Scientist: The binder covers a largely hydrophobic surface of the target, made of an exposed strand edge and the helices and loops beside it. The target is an adenylyltransferase/cytidyltransferase family protein from an unclassified Desulfovibrio, possibly just one domain of it.

The target sequence is: MRIAMYPGTFDPLTNGHLSLIRRGCEVFDQIIVAVADNTPKRPLFSHEERVNMAREALKDEPRACVEPFSGLTVEYAAQRGAC

The starting binder is: DEEEIKKFLKEAIEILKEEFGEDDEEVKELEEMLKNFNEDDLDEFVTELSDFADEGDDDEGISVMFLVENGRVILELIKEKNGEFTVVKYFILR

Predicted structure:
């Protein structure tokens, strides 16, 4: 089982992001859309809002799941890989 | 190691220059981040590349993803062109 993690701010998730995620689901068995909390940018939406909008946008794609995270992206990827 | 990660990210920037041009404000921002790059800055760089792919509605898009497999973490440079998804290059982090 091959799982890819796609980290980003997603403020909000766009059609460009959706295209990449859907195509990625054809290459990987699952894509974790990891919504970062620790951006130096000033996001338009809160972390919770970005997660909710991403989940709504991906509701018809069962091979993608949206996960919020805080802290270092590399550490979160390693945590998910250990599972 | 930091130098190999930096080389991988530099290649990603070169692909973005071909797609969006050297004068693009976000390409310039990414090049600046790479100048002072260290391992702790990898998270910010990867996030910025994802946001860059967000702004592109062209026939080509570039992103970086983490493949989590068999207890390993692999950094993958991914190109989307005309509905095709290609892993262009990868680097094993752990």
């Amino acid at each position: 089982m091959r799982i890819a993690m796609y980290p980003g701010t997603f403020d909000p998730l766009t059609n460009g992001h959706l295209s990449l995620i859907r195509r990625g689901c054809e290459v990987f068995d699952q894509i974790i859309v990891a919504v970062a909390d620790n951006t130096p940018k000033r996001p338009l939406f809160s972390h919770e809002e970005r997660v909710n909008m991403a989940r709504e946008a991906l509701k018809d794609e069962p091979r993608a799941c949206v996960e919020p995270f805080s802290g270092l992206t590399v550490e979160y990827a390693a945590q998910r890989g250990a599972c | 190691d930091e130098e190999e990660i930096k080389k991988f990210l530099k290649e990603a920037i070169e692909i973005l220059k071909e797609e969006f041009g050297e004068d693009d404000e976000e390409v310039k921002e990414l090049e600046e981040m790479l100048k002072n790059f260290n391992e702790d800055d990898l998270d910010e760089f990867v996030t910025e590349l994802s946001d860059f792919a967000d702004e592109g509605d062209d026939d080509e898009g570039i992103s970086v993803m983490f493949l989590v497999e068999n207890g390993r973490v692999i950094l993958e440079l991914i190109k989307e062109k005309n509905g095709e998804f290609t892993v262009v290059k990868y680097f094993i982090l752990r």

How do they meet?

Colleague: The binder's first strand pairs with the target's Ile3 and Met5. Its third helix lies by the target's Thr73 and Val74, and its other strands cover the target's Leu20 and Arg23. All structures and binding effects here come from computation, not measurement. Each mutant is compared with the incumbent, the best design so far.

Scientist: Take Ser50 to Ala, Asp57 to Glu, Glu76 to Tyr and Leu93 to Asn in the binder. What do the old residues touch?

Colleague: Ser50's backbone hydrogen-bonds to the target's His17, and Asp57 has no steady partner. Glu76 grazes the target's Arg2 and Phe28, and Leu93 its Val74. The mutant ranks worse. It has no reliable docked position, so no single replacement can be blamed.

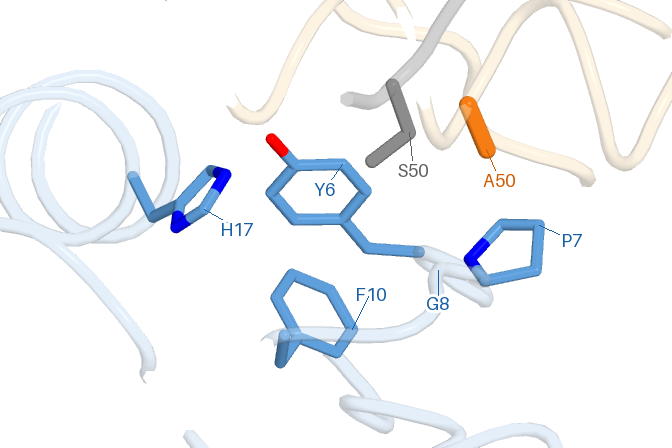
Ser50 to Ala near the target's Pro7, Gly8 and His17, with the old side chain gray, the new one orange and target residues blue. Throughout, dashed lines are the polar contacts of just the one model drawn; a bond that most other predictions lack is treated as absent in the text.

Scientist: What about Phe66 to Trp with Glu80 to Asp?

Colleague: Phe66 pairs its backbone with the target's Met5 and nestles among Met5, Pro7, Thr73, Val74 and Ala77. Glu80 hydrogen-bonds to the target's Ser19 and lies against Leu20 and Arg23. This pair is predicted to weaken binding, again leaving the pose uncertain. The larger ring or the shorter acid could be responsible.

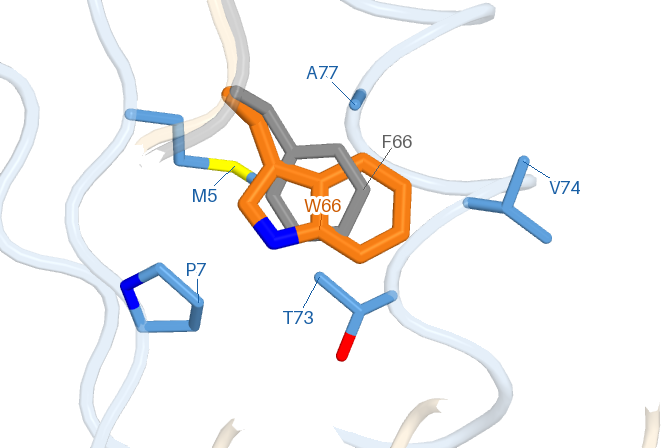
Phe66 to Trp among the target's Met5, Pro7, Thr73, Val74 and Ala77.

Scientist: In the third helix, Glu48 forms a salt bridge with the target's Lys41, and Ser50 has that His17 bond. Suppose Glu48 goes to Trp and Ser50 to Ile?

Colleague: That ranks better and becomes the incumbent. Trp48 finds no steady partner, while Ile50 meets the target's Pro7 and Thr73 and neighbouring helix contacts shift. The added hydrophobic packing plausibly outweighs the lost polar bonds, though neither replacement is tested alone.

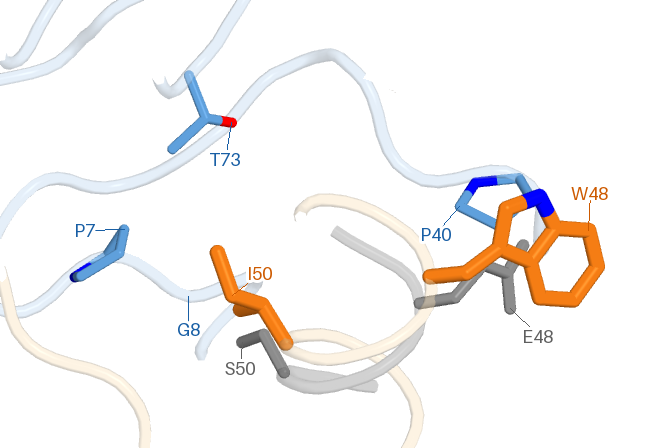
Ser50 to Ile and Glu48 to Trp near the target's Pro7, Pro40 and Thr73, with the old binder laid onto the new pose.

Scientist: And Glu80 to Phe, on the second strand?

Colleague: Glu80 now makes a salt bridge with the target's Arg23. Replacing it is predicted to strengthen binding, so Phe80 stays. The ring rests on the target's Leu20, and covering that greasy side chain is probably worth more than an exposed charge pair.

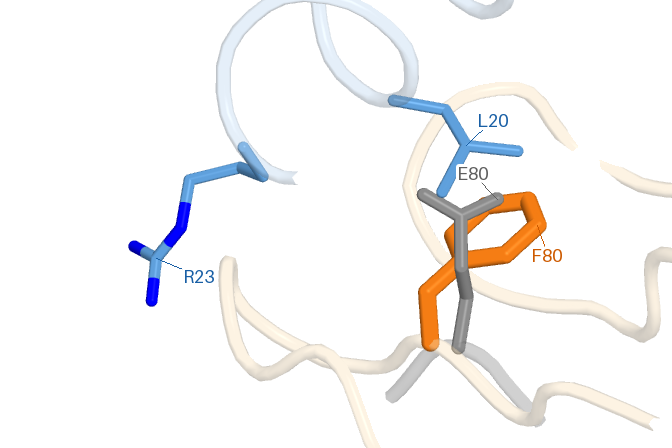
Glu80 to Phe beside the target's Leu20 and Arg23.

Scientist: How about Gly61 to Met and Val68 to Phe, on the first strand?

Colleague: Gly61 makes no lasting contact. Val68 pairs with the target's Ile3 backbone and touches Ile3, Ala77, Arg80 and Gly81. The mutant ranks better, and both are kept. Met61 reaches the target's Gly16, His17 and Leu20, while Phe68 retains the valine's contacts and adds Met5. The binder's Glu84 also gains a salt bridge with the target's Arg23. Either larger side chain may be filling unused space.

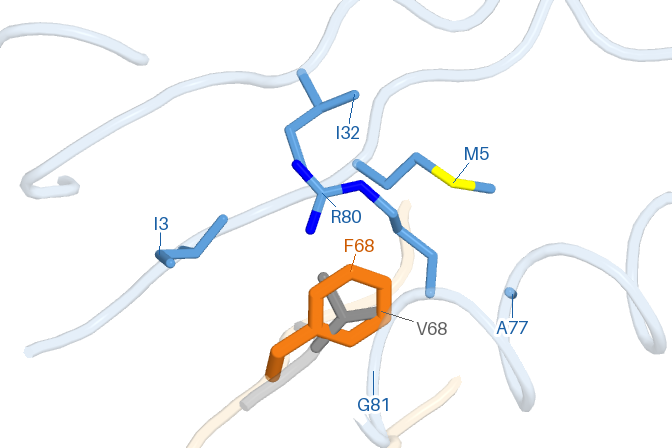
Val68 to Phe near the target's Ile3, Met5, Ala77, Arg80 and Gly81.

Scientist: Asp51, in the third helix, hydrogen-bonds to the target's Thr9 and Thr39. What does Asp51 to Ser do?

Colleague: The ranking is about the same, so Asp51 remains. Serine keeps the bond to Thr39, which suggests that the Thr9 bond and the charge contribute little.

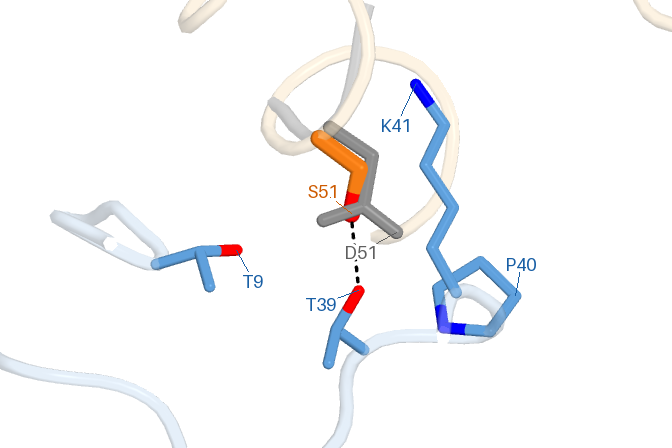
Asp51 to Ser near the target's Thr9, Thr39 and Lys41.

Scientist: Consider Val46 to Pro with Phe66 to Leu.

Colleague: Val46 leans on the target's Val74, and Phe66 occupies the pocket between the target's strand and helix. Predicted binding weakens. Pro46 still touches Val74, but Leu66 loses the target's Thr73, Val74 and Ala77, and the binder's Asp43 loses its bonds to the target's backbone. Leucine may underfill the pocket, proline may distort the third helix, or both.

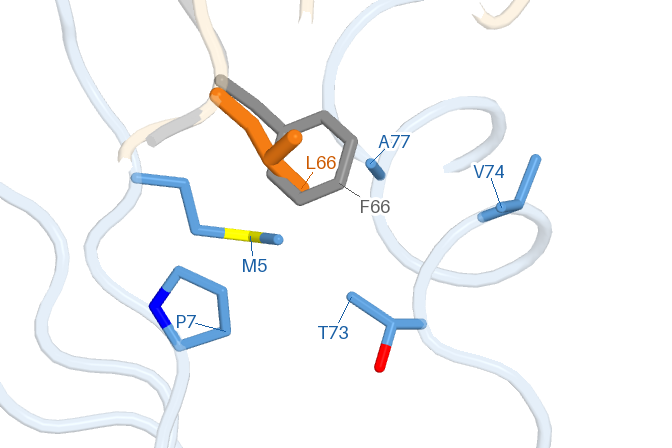
Phe66 to Leu among the target's Met5, Pro7, Thr73, Val74 and Ala77.

Scientist: On the third strand, Phe85 covers the target's Leu20, Arg23, Gly24 and Val27. What happens with Phe85 to Met?

Colleague: It ranks better and is carried forward. Met85 touches the same residues, so its contacts don't explain the gain. Perhaps a flexible chain fits this helix face more comfortably than a rigid ring.

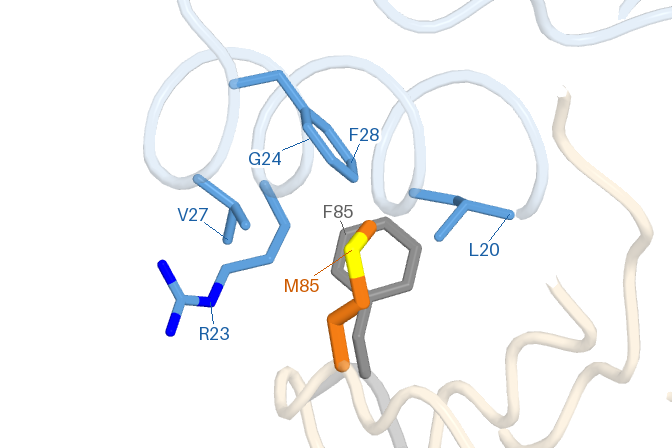
Phe85 to Met against the target's Leu20, Arg23, Gly24 and Val27.

Scientist: Does Asp24 to Asn matter? It sits in a binder loop with no steady target contact.

Colleague: Predicted binding is essentially unchanged, and the incumbent stands. Asn24 also stays clear of the target, which likely makes the lost charge unimportant.

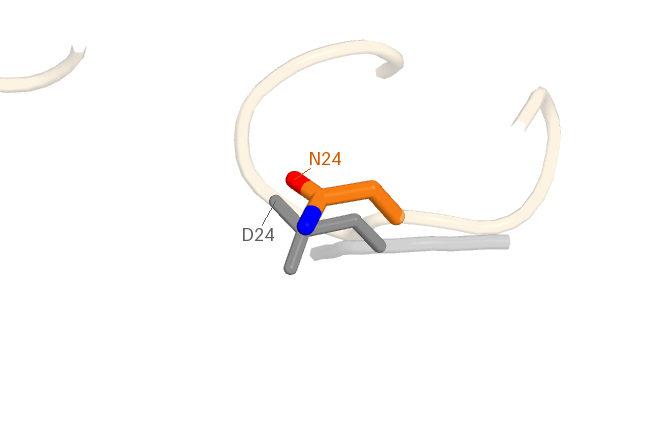
Asp24 to Asn, with no target residue close enough to draw.

Scientist: Glu69, on the first strand, lies along the target's Arg2 in a salt bridge. And Glu69 to Asp?

Colleague: It ranks about level and is not adopted. The shorter acid only brushes Arg2, so that bridge appears dispensable.

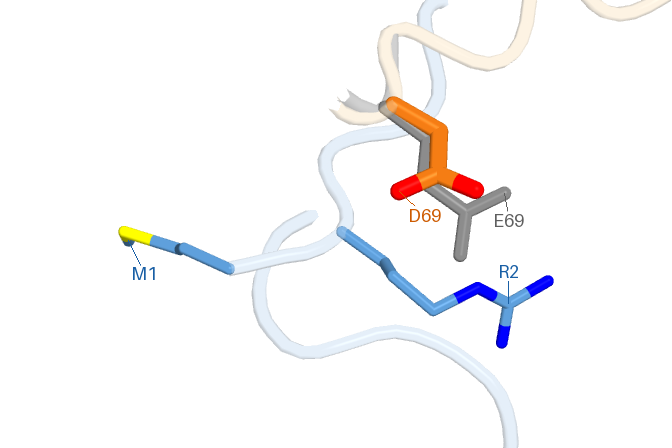
Glu69 to Asp beside the target's Met1 and Arg2.

Scientist: What about Phe66 to Trp alone, in the pocket by the target's Met5, Pro7 and Val74?

Colleague: The mutant ranks worse. Trp66 retains all of phenylalanine's contacts, but the binder's Val46 and Leu93 lose the target's Val74, and Asp43 loses a bond to the target's Glu75 backbone. The bigger ring probably pushes its neighbours away. With the leucine mutant, this suggests a pocket sized for phenylalanine.

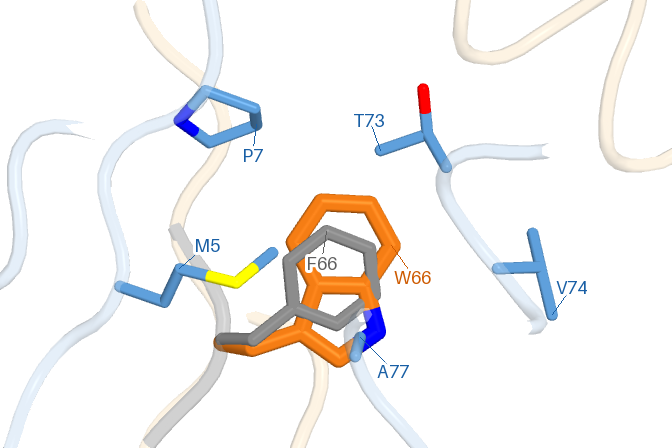
Phe66 to Trp within the target's pocket of Met5, Pro7, Thr73, Val74 and Ala77.

Scientist: The binder's Val73, on the second strand, touches the target's Gly81. How does Val73 to Ile fare?

Colleague: There is no real change in rank, so valine stays. Ile73 touches the target's Ala78 instead, apparently trading one small contact for another.

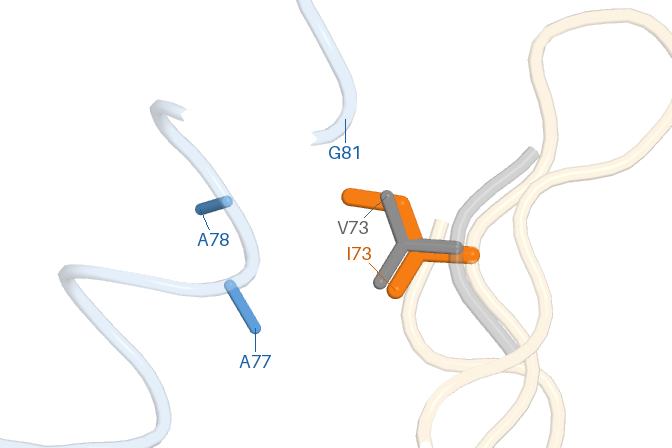
Val73 to Ile near the target's Ala77, Ala78 and Gly81.

Scientist: Now Glu55 to Ala together with Phe80 to Tyr?

Colleague: Glu55, in the third helix, forms a salt bridge with the target's Lys41, and Phe80 lies over its Ser19, Leu20 and Arg23. The mutant ranks alongside the incumbent and is set aside. Ala55 loses the bridge, while Tyr80 keeps the packing and hydrogen-bonds to Ser19. The effects may cancel, or both may be small.

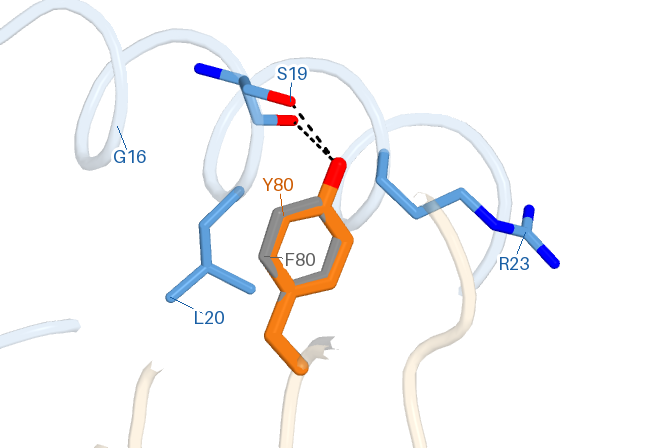
Phe80 to Tyr over the target's Ser19, Leu20 and Arg23.

Scientist: What of Ile5 to Leu and Val64 to Pro?

Colleague: Ile5, in the first helix, has no steady target contact, and Val64, on the first strand, only skims the target's Met5, Tyr6 and Pro7. Together they are predicted to strengthen binding, and both join the incumbent. Neither gains a contact itself, but the binder's Val46, Ile50 and Met61 pick up the target's Thr73, Gly8 and Leu20 respectively, while Asp43 and Ser63 lose contacts. A subtle reseating of the binder is a possible cause.

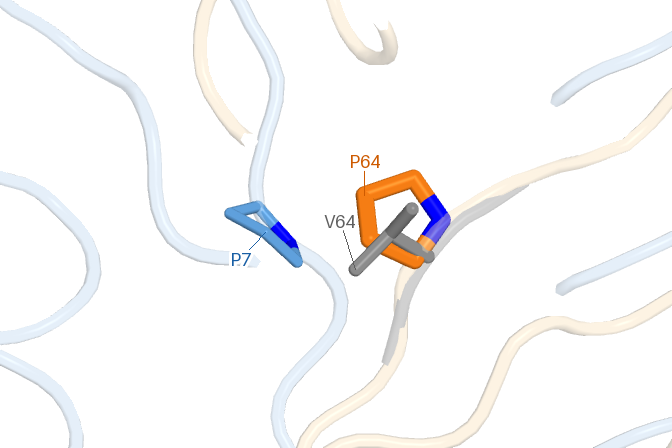
Val64 to Pro beside the target's Pro7.

Scientist: Asp54, in the third helix, hydrogen-bonds to the target's His17, and Glu76, on the second strand, grazes its Phe28. Suppose Asp54 goes to Gly and Glu76 to Leu?

Colleague: Predicted binding holds about steady, and neither is taken up. Gly54 gives up the bond, while Leu76 settles against Phe28. A hydrophobic gain may be offsetting a polar loss.

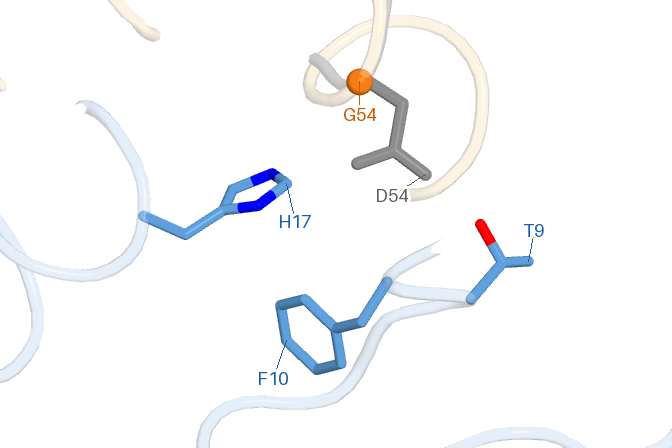
Asp54 to Gly near the target's Thr9, Phe10 and His17.

Scientist: And Asp43 to Gly with Trp48 to His, both in the third helix?

Colleague: Asp43 touches the target's Leu72 and Val74 and hydrogen-bonds to the Val74 backbone, whereas Trp48 has no steady partner. This mutant ranks worse. Gly43 hardly reaches the target, His48 adds no contact, and the binder's Glu55 and Leu93 lose theirs. Aspartate suits the exposed backbone amides at the start of a target helix, so its removal is the likelier cause, though it is not isolated.

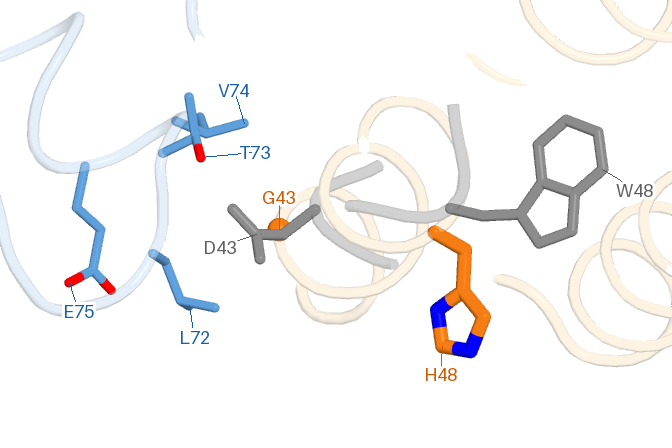
Asp43 to Gly and Trp48 to His, with the target's Leu72, Thr73, Val74 and Glu75.

Scientist: How do Glu26 to Asp and Ser63 to Ala compare?

Colleague: Glu26, in the second helix, makes no lasting contact, and Ser63, on the first strand, just brushes the target's Tyr6 and Leu20. The ranking hardly moves, and the incumbent is retained. Both new residues behave like the old ones, as might be expected of such conservative replacements.

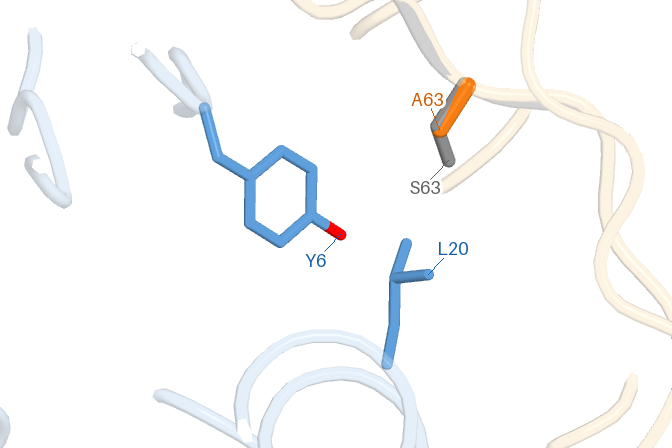
Ser63 to Ala near the target's Tyr6 and Leu20.

Scientist: Take Thr47 to Asp, Gly56 to Ser, Glu60 to His and Glu76 to Leu together.

Colleague: Thr47, in the third helix, skims the target's Pro40, and Glu76 its Phe28. Gly56 in a loop and Glu60 on the first strand have no steady partners. The combination ranks better and is kept. Asp47 hydrogen-bonds to the target's Thr73, Leu76 and Met85 both meet its Phe28, and Ser56 and His60 remain unengaged. The new bond and fuller hydrophobic cover are plausible reasons, but the credit can't be divided.

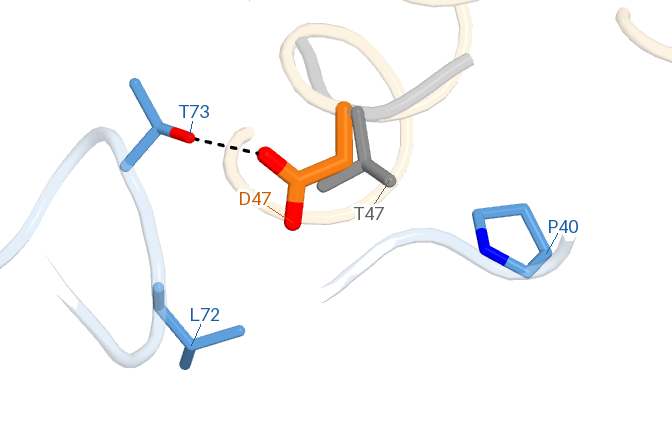
Thr47 to Asp near the target's Pro40, Leu72 and Thr73.

Scientist: On the third strand, Glu84 pairs with the target's Arg23 and Leu93 touches its Val74. What about Glu84 to Asp and Leu93 to Ile?

Colleague: They leave predicted binding much as it was and are not carried forward. Asp84 loses the salt bridge, and Ile93 still touches Val74. This charge pair, too, seems to count for little.

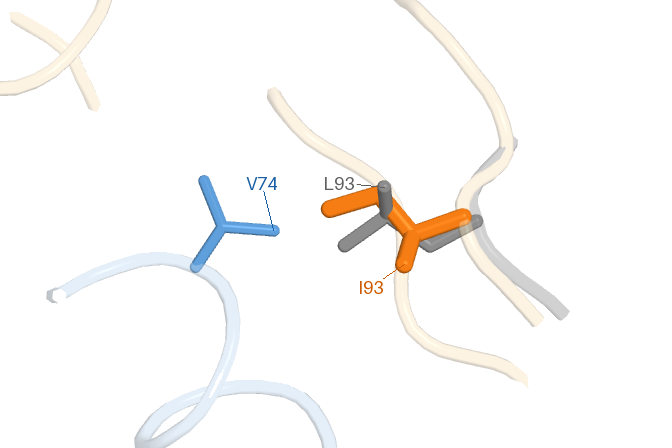
Leu93 to Ile beside the target's Val74.

Scientist: Which design comes out best overall?

Colleague: The one carrying Leu5, Asp47, Trp48, Ile50, Ser56, His60, Met61, Pro64, Phe68, Leu76, Phe80 and Met85. It ranks far better than the start, and its predicted interface is confident.

Its sequence is: DEEELKKFLKEAIEILKEEFGEDDEEVKELEEMLKNFNEDDLDEFVDWLIDFADESDDDHMISPMFLFENGRVILLLIKFKNGEMTVVKYFILR

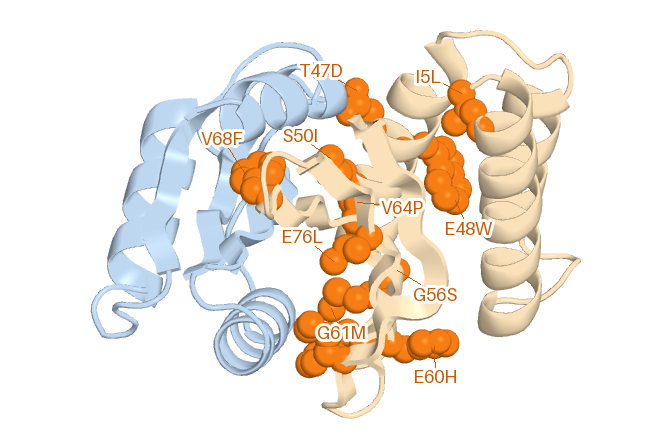
The whole final complex, with the target pale blue, the binder pale orange and side chains that differ from the start as orange spheres.

Scientist: So what does this target want from a binder?

Colleague: The predictions favor a strand paired with the target's Ile3 and Met5, surrounded by well-fitted hydrophobic side chains. On the binder, that means phenylalanine at 66 in the central pocket, an aromatic ring at 80 over the target's Leu20, and methionine at 85 against the same target helix. Ile50, Met61, Phe68 and Leu76 extend that cover, though each arrives with other replacements. The favored polar groups, also judged only in combinations, are Asp43 and Asp47 by the target's Leu72 to Val74.

Exposed salt bridges to the target's Arg2, Arg23 and Lys41 look expendable. The predictions argue against tryptophan at binder position 66 and, less cleanly, against leucine there, proline at 46 and glycine at 43.